The target is an MmcQ/YjbR family DNA-binding protein from Actinomycetes.

Target sequence: MDDAQLYEVAFTHALELPGAEERPFAPGWTAVRVAEKWFMVATERQGQQLINVKATPDDITALRQAYTSIQPGYHMNKTHWISITAGDDMSAQFVRELITDSYALIVAALPRAKRPYLSAPYLAN

Starting binder: MTREEEIEALRAALVRGEPFPPGIPEAVYAEVFSEVLDEAGDETPEEVLERKRRKLRRARRALQ

The predicted pose of the binder on its target:
């Protein structure tokens, strides 16, 4: 997939997630949060689209080894964040899965009363 | 610029929604962004950063 497709897929999917809010984060940075916790942070670097999402440290290790288009989280804590970039090893479906996984990590860490009103399938997925 | 000056410049730009200053090392970005992104609750970036500053000042006094 290319940079334009990556951006469109990422933001379309992120904003469909329950309780997701797009917020300006900084000049040249746009971010999405749920219950005031960030699960996706986006910017461009040297004309390249970067979509930063959370993942577990074990998953980050595996993802960075398996996918050239997955890099350490640009300007982020590298233990908890990756950068998704455009590339032939990225599909729209896989990008959606990575974003959903980041969202699920954030929601699972929320106090139960603050979680979006939706069924447990988001927490299981 | 010292590391402390780099941190404060990046914090100020983030809080005020201003362009990031040039020449800031990646490790400084990761540190400052972690202060904002990893915190739970209703706090704004400014409130998170100010709470961190107060905590650091208290720790420095305790070490004297």
């Amino acid at each position: 997939m290319d940079d334009a497709q990556l951006y469109e897929v990422a933001f379309t999917h992120a904003l469909e997630l329950p309780g997701a809010e797009e917020r300006p984060f900084a000049p040249g940075w746009t971010a999405v949060r749920v219950a005031e916790k960030w699960f996706m942070v986006a910017t461009e670097r040297q004309g390249q689209q970067l979509i930063n999402v959370k993942a577990t440290p074990d998953d980050i290790t595996a993802l960075r080894q398996a996918y050239t288009s997955i890099q350490p989280g640009y300007h982020m804590n590298k233990t908890h964040w990756i950068s998704i970039t455009a590339g032939d090893d990225m599909s729209a479906q896989f990008v959606r899965e990575l974003i959903t996984d980041s969202y699920a990590l954030i929601v699972a860490a929320l106090p139960r009363a603050k979680r979006p009103y939706l069924s447990a399938p988001y927490l299981a997925n | 610029m010292t590391r402390e000056e780099e941190i404060e410049a990046l914090r100020a730009a983030l809080v005020r929604g201003e362009p990031f200053p040039p020449g800031i090392p990646e490790a400084v970005y990761a540190e400052v962004f972690s202060e904002v992104l990893d915190e739970a609750g209703d706090e704004t970036p400014e409130e998170v950063l100010e709470r961190k500053r107060r905590k650091l000042r208290r720790a420095r006094r305790a070490l004297q």

Every structure and outcome here is a computed prediction, with no experiment to confirm it.

The first mutant is L37D, in the binder's second helix. The starting design, our initial template, has no reliable placement on the target, so Leu37 has no known partners. The edit is disfavored by the calculation. Trading the oily leucine for a charged aspartate leaves the placement just as uncertain, and no contact explains the result.

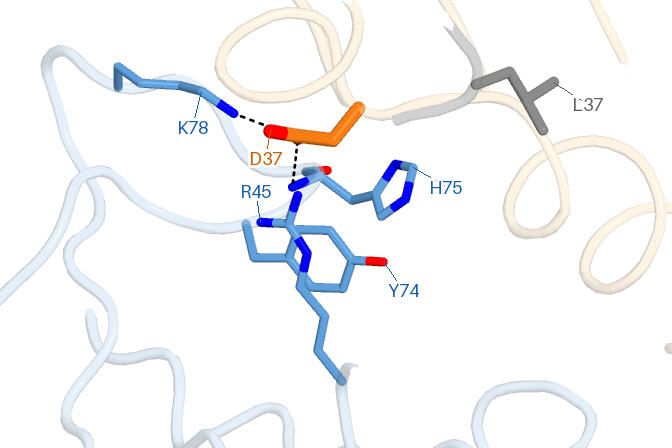
L37D near target Arg45, Tyr74, His75 and Lys78, with the old binder overlaid on the new pose, the old side chain gray, the new one orange and target residues blue. Only one of the repeated predictions is pictured each time, with dashes for its possible hydrogen bonds; the discussion ignores those that don't recur across predictions.

E26R reverses a charge earlier in the same helix, where Glu26 likewise has no defined contacts. This mutant comes out behind in the prediction. With arginine, the binder still has no settled position.

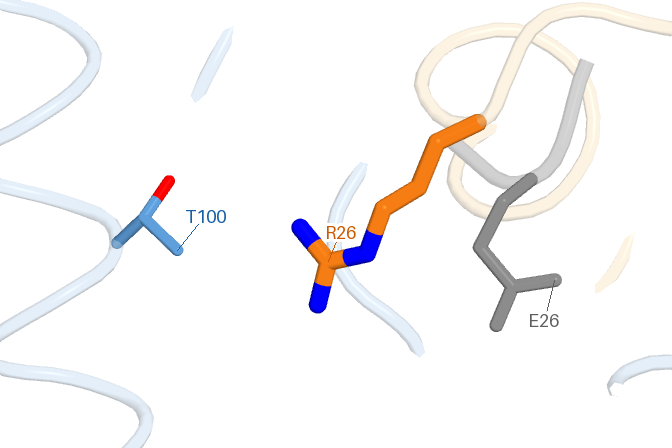
E26R and target Thr100, with the old binder overlaid on the new pose.

Y29R replaces an aromatic ring in the second helix, also without assigned partners, with a flexible, positive side chain. Predicted affinity decreases. Neither version docks convincingly, so the cause is unclear.

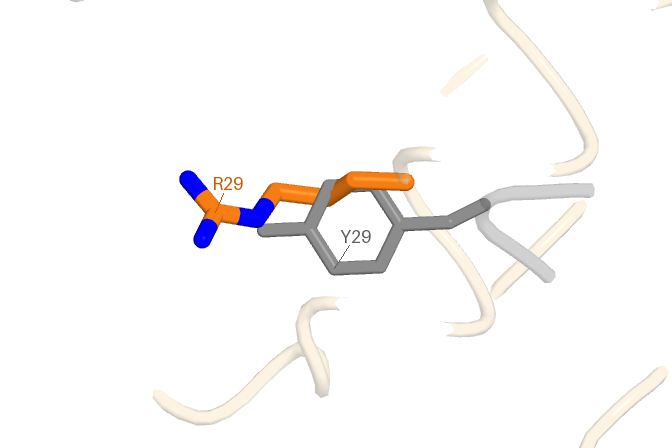
Y29R with the old binder overlaid on the new pose and no target residue near enough to draw.

E26D/A40R shortens the acid at binder position 26 and puts arginine in the loop after the second helix. Neither old residue has contacts that can be trusted. The pair is favored by the calculation and becomes the template.

The binder now has a defined pose. Asp26 lies against target His75, hydrogen-bonds to both its backbone and its side chain, and forms a salt bridge with target Lys78. Arg40 only grazes target Glu36. The aspartate looks like the main contributor, since its short acid suits these hydrogen-bond donors and the nearby positive charge, but the edits are not tested separately.

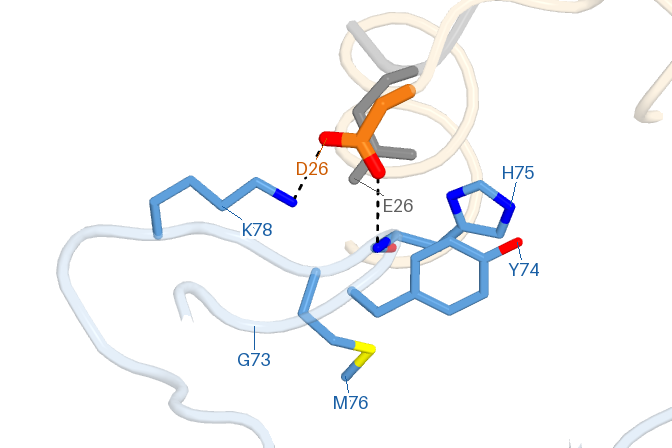
E26D with target Gly73, Tyr74, His75, Met76 and Lys78.

L37D/L49F tries aspartate at binder position 37 in this new setting, together with a larger hydrophobic residue in the third helix. Leu37 rests against target Phe25, Trp38, Val41 and Met76, while Leu49 has no lasting contact with the target. Predicted affinity increases sharply, and both edits are carried forward.

Asp37 hydrogen-bonds through its backbone to target Lys37, and it both packs against target Trp38 and hydrogen-bonds to that residue's backbone. Phe49 makes no steady contact. Elsewhere, binder Leu14 meets target Phe25, binder Pro19 meets target Pro27, and binder Ala30 forms a backbone-to-backbone hydrogen bond with target His75. In exchange, binder Val36 leaves target Phe25, and binder Gly41 loses its hydrogen bonds to target Arg33 and Glu36.

Polar bonds to the target's strand may seat the helix better than leucine does, though Phe49 could also contribute through the binder's fold. L37D alone was disfavored in the starting design, so its value may depend on the other edits present.

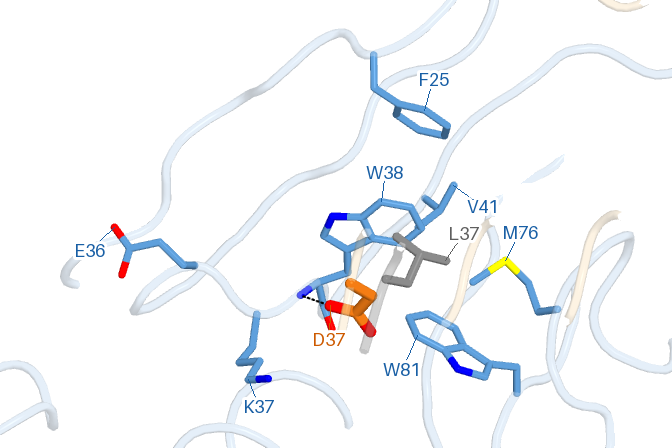
L37D among target Phe25, Glu36, Lys37, Trp38, Val41, Met76 and Trp81.

A9R changes an alanine in the first helix that has no persistent contact with the target. The mutant comes out ahead in the prediction and takes over as the template. Arg9 finds no steady partner either, so the interface does not explain the gain. An effect on the binder's own helix or overall charge is possible.

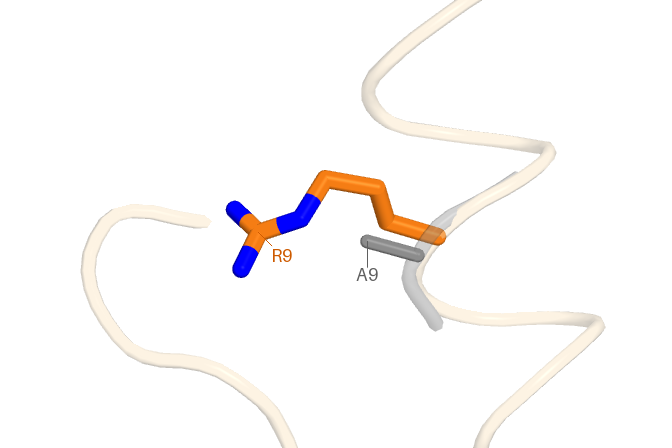
A9R, with no target residue close enough to draw.

D26E/F33M alters two interface positions in the second helix. Asp26 holds target His75 and Lys78, and Phe33 nestles among target Phe25, Trp29, Trp38 and His75. The calculation strongly disfavors the pair, so the template stays. The binder no longer has a dependable pose. Glutamate's extra carbon may carry the acid past its partners, and flexible methionine may fill an aromatic pocket less well than a flat ring. Either could be responsible.

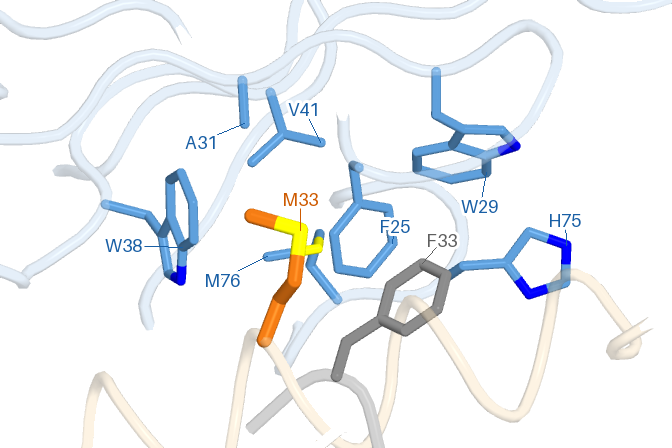
F33M with target Phe25, Trp29, Ala31, Trp38, Val41, His75 and Met76.

In Y29K/D37I, the residues replaced are Tyr29, which leans on target His75, and Asp37, which bonds to target Lys37 and Trp38. This mutant comes out far behind in the prediction, and its placement becomes uncertain. Lysine has no ring to lay against the histidine, and isoleucine's side chain cannot hydrogen-bond. Both are plausible causes, and this mutant cannot distinguish them.

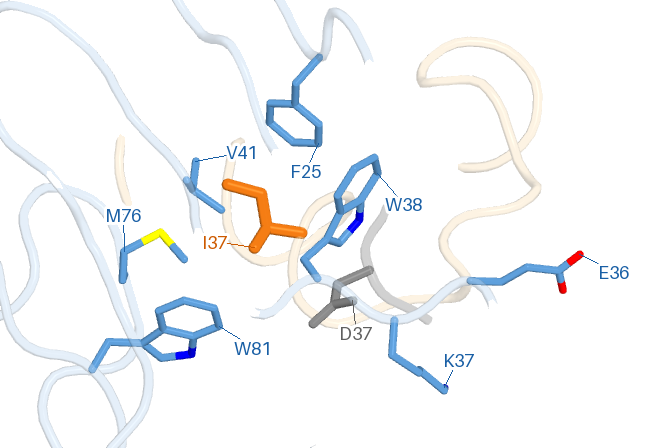
D37I among target Phe25, Glu36, Lys37, Trp38, Val41, Met76 and Trp81.

D37Y/E43Q puts a large ring in place of Asp37, the partner of target Lys37 and Trp38, and neutralizes Glu43, a loop residue that just brushes target Arg23. Predicted affinity decreases steeply.

Tyr37 packs against target Trp38, Met76 and Trp81 and hydrogen-bonds to the backbone of target Asn77, while Gln43 has no steady partner. However, binder Ala30 loses its backbone bond to target His75, and the salt bridges from binder Asp38 to target Lys37 and from binder Glu39 to target Arg33 disappear. The tyrosine may make room for itself by displacing the helix, although E43Q could share the blame. A side chain can gain neighbors while the interface as a whole suffers.

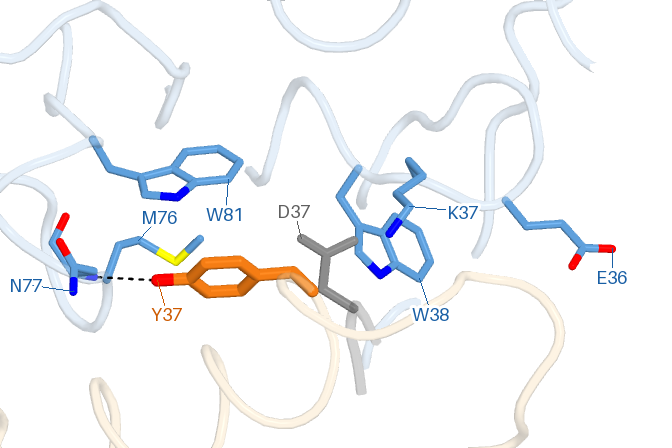
D37Y with target Glu36, Lys37, Trp38, Met76, Asn77 and Trp81.

L14M/D37A changes Leu14, which reaches from the first helix to target Phe25, and trims away the acid that sits against target Lys37 and Trp38. The result is heavily disfavored by the calculation.

Met14 touches target Ala26 instead, and Ala37 touches target Phe25, as binder Val36 now does too. Binder Phe20 moves from target Trp29 to Pro27, binder Phe33 gives up target Trp38 and gains Met76, and the backbone bond between binder Ala30 and target His75 is gone. Isoleucine, tyrosine and alanine at position 37 all appear in mutants that fall far behind. This suggests that the aspartate keeps the helix aligned, though each came with a second edit.

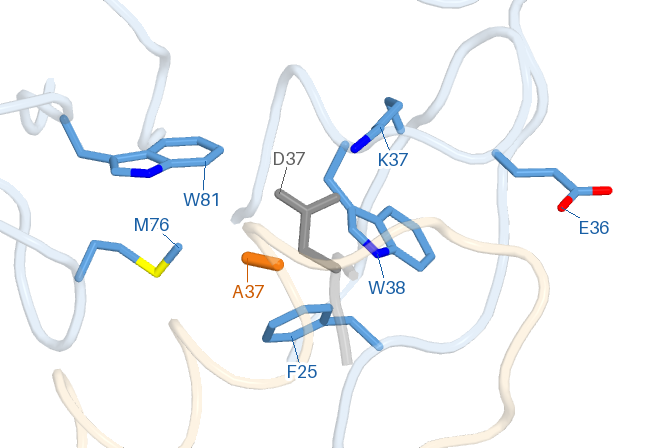
D37A among target Phe25, Glu36, Lys37, Trp38, Met76 and Trp81.

K52E reverses a charge in the third helix, where Lys52 has no regular contact with the target. Predicted affinity decreases greatly, and the model can no longer place the binder with confidence. No direct contact accounts for this. The lysine might support the binder's own fold or charge balance.

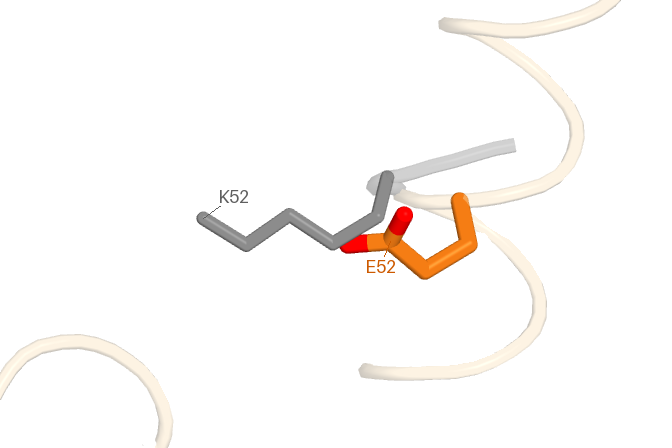
K52E overlaid on the template's pose, with no target residue near enough to draw.

F20L edits the loop between the first two helices, where Phe20 packs against target Ala26 and Trp29. The prediction puts this mutant far behind the template, with no reliable pose. Leucine is hydrophobic too, but it is smaller and lacks a flat face, so the ring's fit against the tryptophan probably matters. As a lone edit, this is direct evidence for phenylalanine at this position.

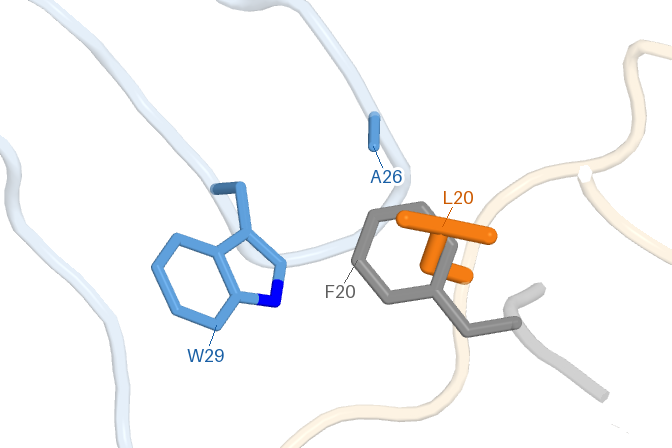
F20L overlaid on the template's pose, beside target Ala26 and Trp29.

E39A removes an acid just after the second helix, where Glu39 forms salt bridges with target Arg23 and Arg33. The calculation favors the mutant, and it becomes the template. Ala39 has no lasting target contact, so the contacts alone do not explain the gain. Salt bridges exposed to water often contribute little, and alanine may better suit the local backbone.

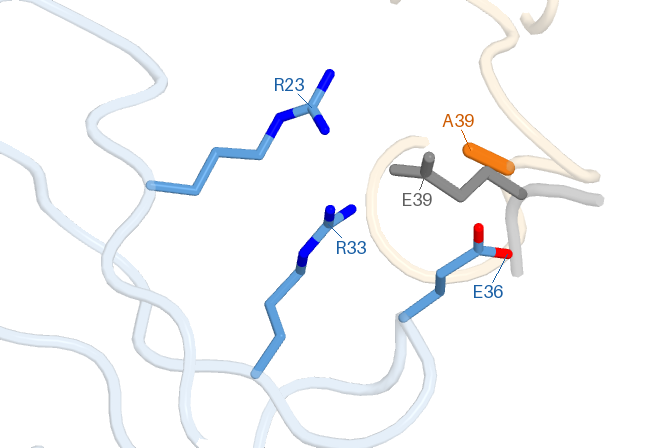
E39A with target Arg23, Arg33 and Glu36.

G41S adds a small polar side chain in the same loop, at a glycine that only skims target Glu36. Predicted affinity decreases by a wide margin. Ser41 makes glancing contact with target Glu36 and Lys114, while binder Phe33 loses its packing against target Trp38. Glycine can adopt backbone angles that other residues resist, so replacing it may reshape the loop and disturb the preceding helix.

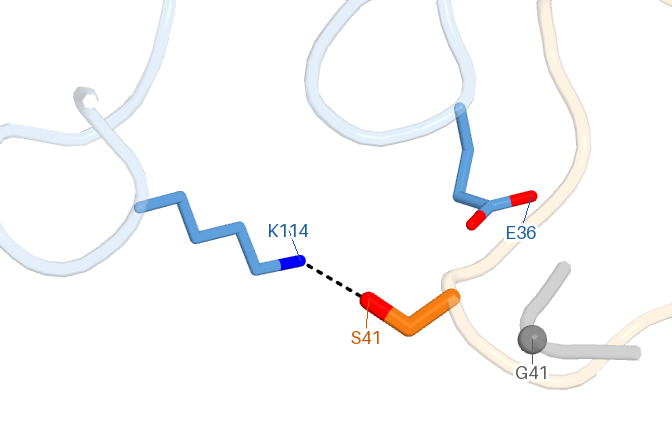
G41S with target Glu36 and Lys114.

D26E/Y29N changes two residues that meet target His75: Asp26, which also pairs with target Lys78, and Tyr29, which packs against the histidine. This mutant comes out far behind in the prediction and lacks a settled pose. Every design with glutamate at position 26 has been hard to place, consistent with a need for the shorter acid. Losing the tyrosine ring may matter as well, as it may have with Y29K.

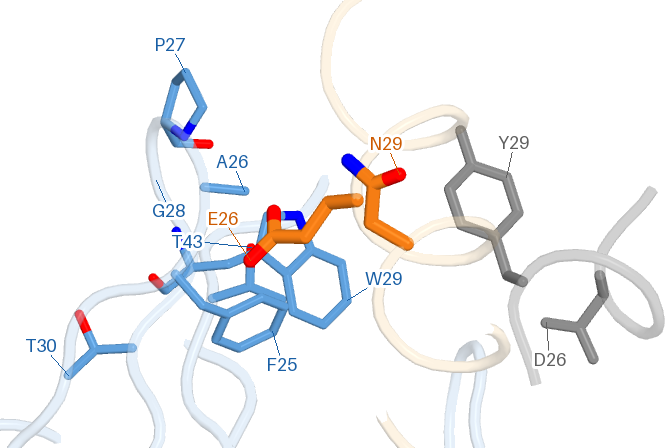
D26E/Y29N overlaid on the template's pose, with target residues including Phe25, Ala26, Pro27 and Trp29.

G41H puts a bulkier side chain at the loop glycine that lightly touches target Glu36. It is strongly disfavored by the calculation. His41 finds no steady partner, and the binder shifts on the target. With both small serine and larger histidine faring poorly, the likely requirement is glycine's backbone freedom or its lack of a side chain.

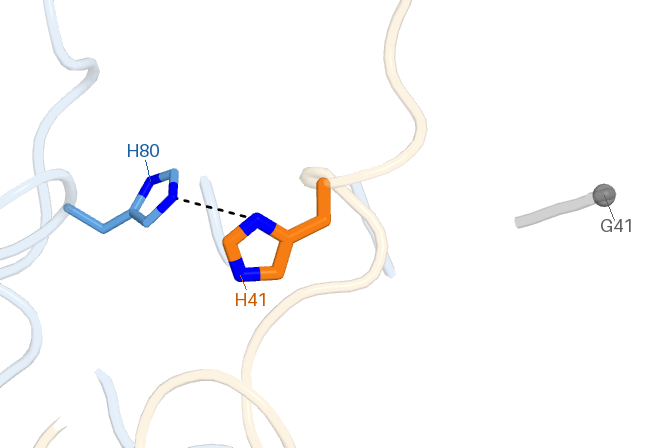
G41H and target His80, with the old binder overlaid on the new pose.

The best design overall is the template carrying A9R/E26D/L37D/E39A/A40R/L49F. It comes out far ahead of the start in the prediction, and its interface is modelled with confidence.

Final binder: MTREEEIERLRAALVRGEPFPPGIPDAVYAEVFSEVDDARGDETPEEVFERKRRKLRRARRALQ

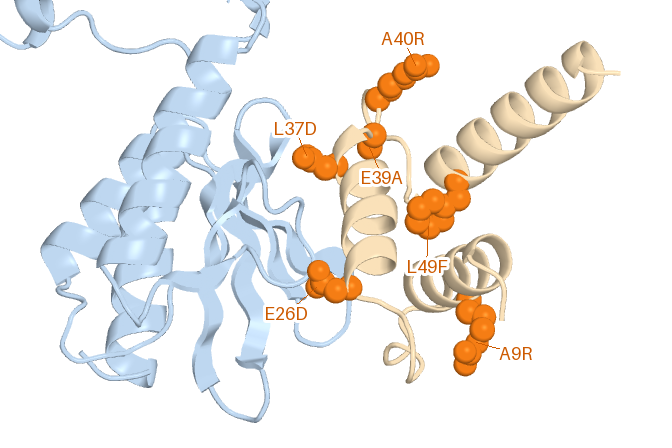
The final complex, with the target pale blue, the binder pale orange and side chains that differ from the start as orange spheres.

Against this target, the predictions favor a helix with a hydrophobic middle and a short acid near each end. In the middle, binder Phe33 sits among target Phe25, Trp29, Trp38 and His75. Around it, binder Leu14 covers target Phe25, binder Val36 meets target Trp38, and binder Phe20 lays its ring against target Ala26 and Trp29.

At one end, binder Asp26 engages target His75 and Lys78. Binder Tyr29 packs on the same histidine, and the small binder Ala30 bonds to its backbone while touching target Met76. At the other end, binder Asp37 hydrogen-bonds to target Lys37 and Trp38, and binder Asp38 forms a salt bridge with that lysine.

The predictions argue against leucine at binder position 20, replacing Gly41, and reversing the charge of Lys52, and they prefer alanine to glutamate at 39. Less certainly, because the evidence comes from paired edits, they also disfavor lengthening Asp26, removing the rings at 29 and 33, and putting a hydrophobic residue at 37.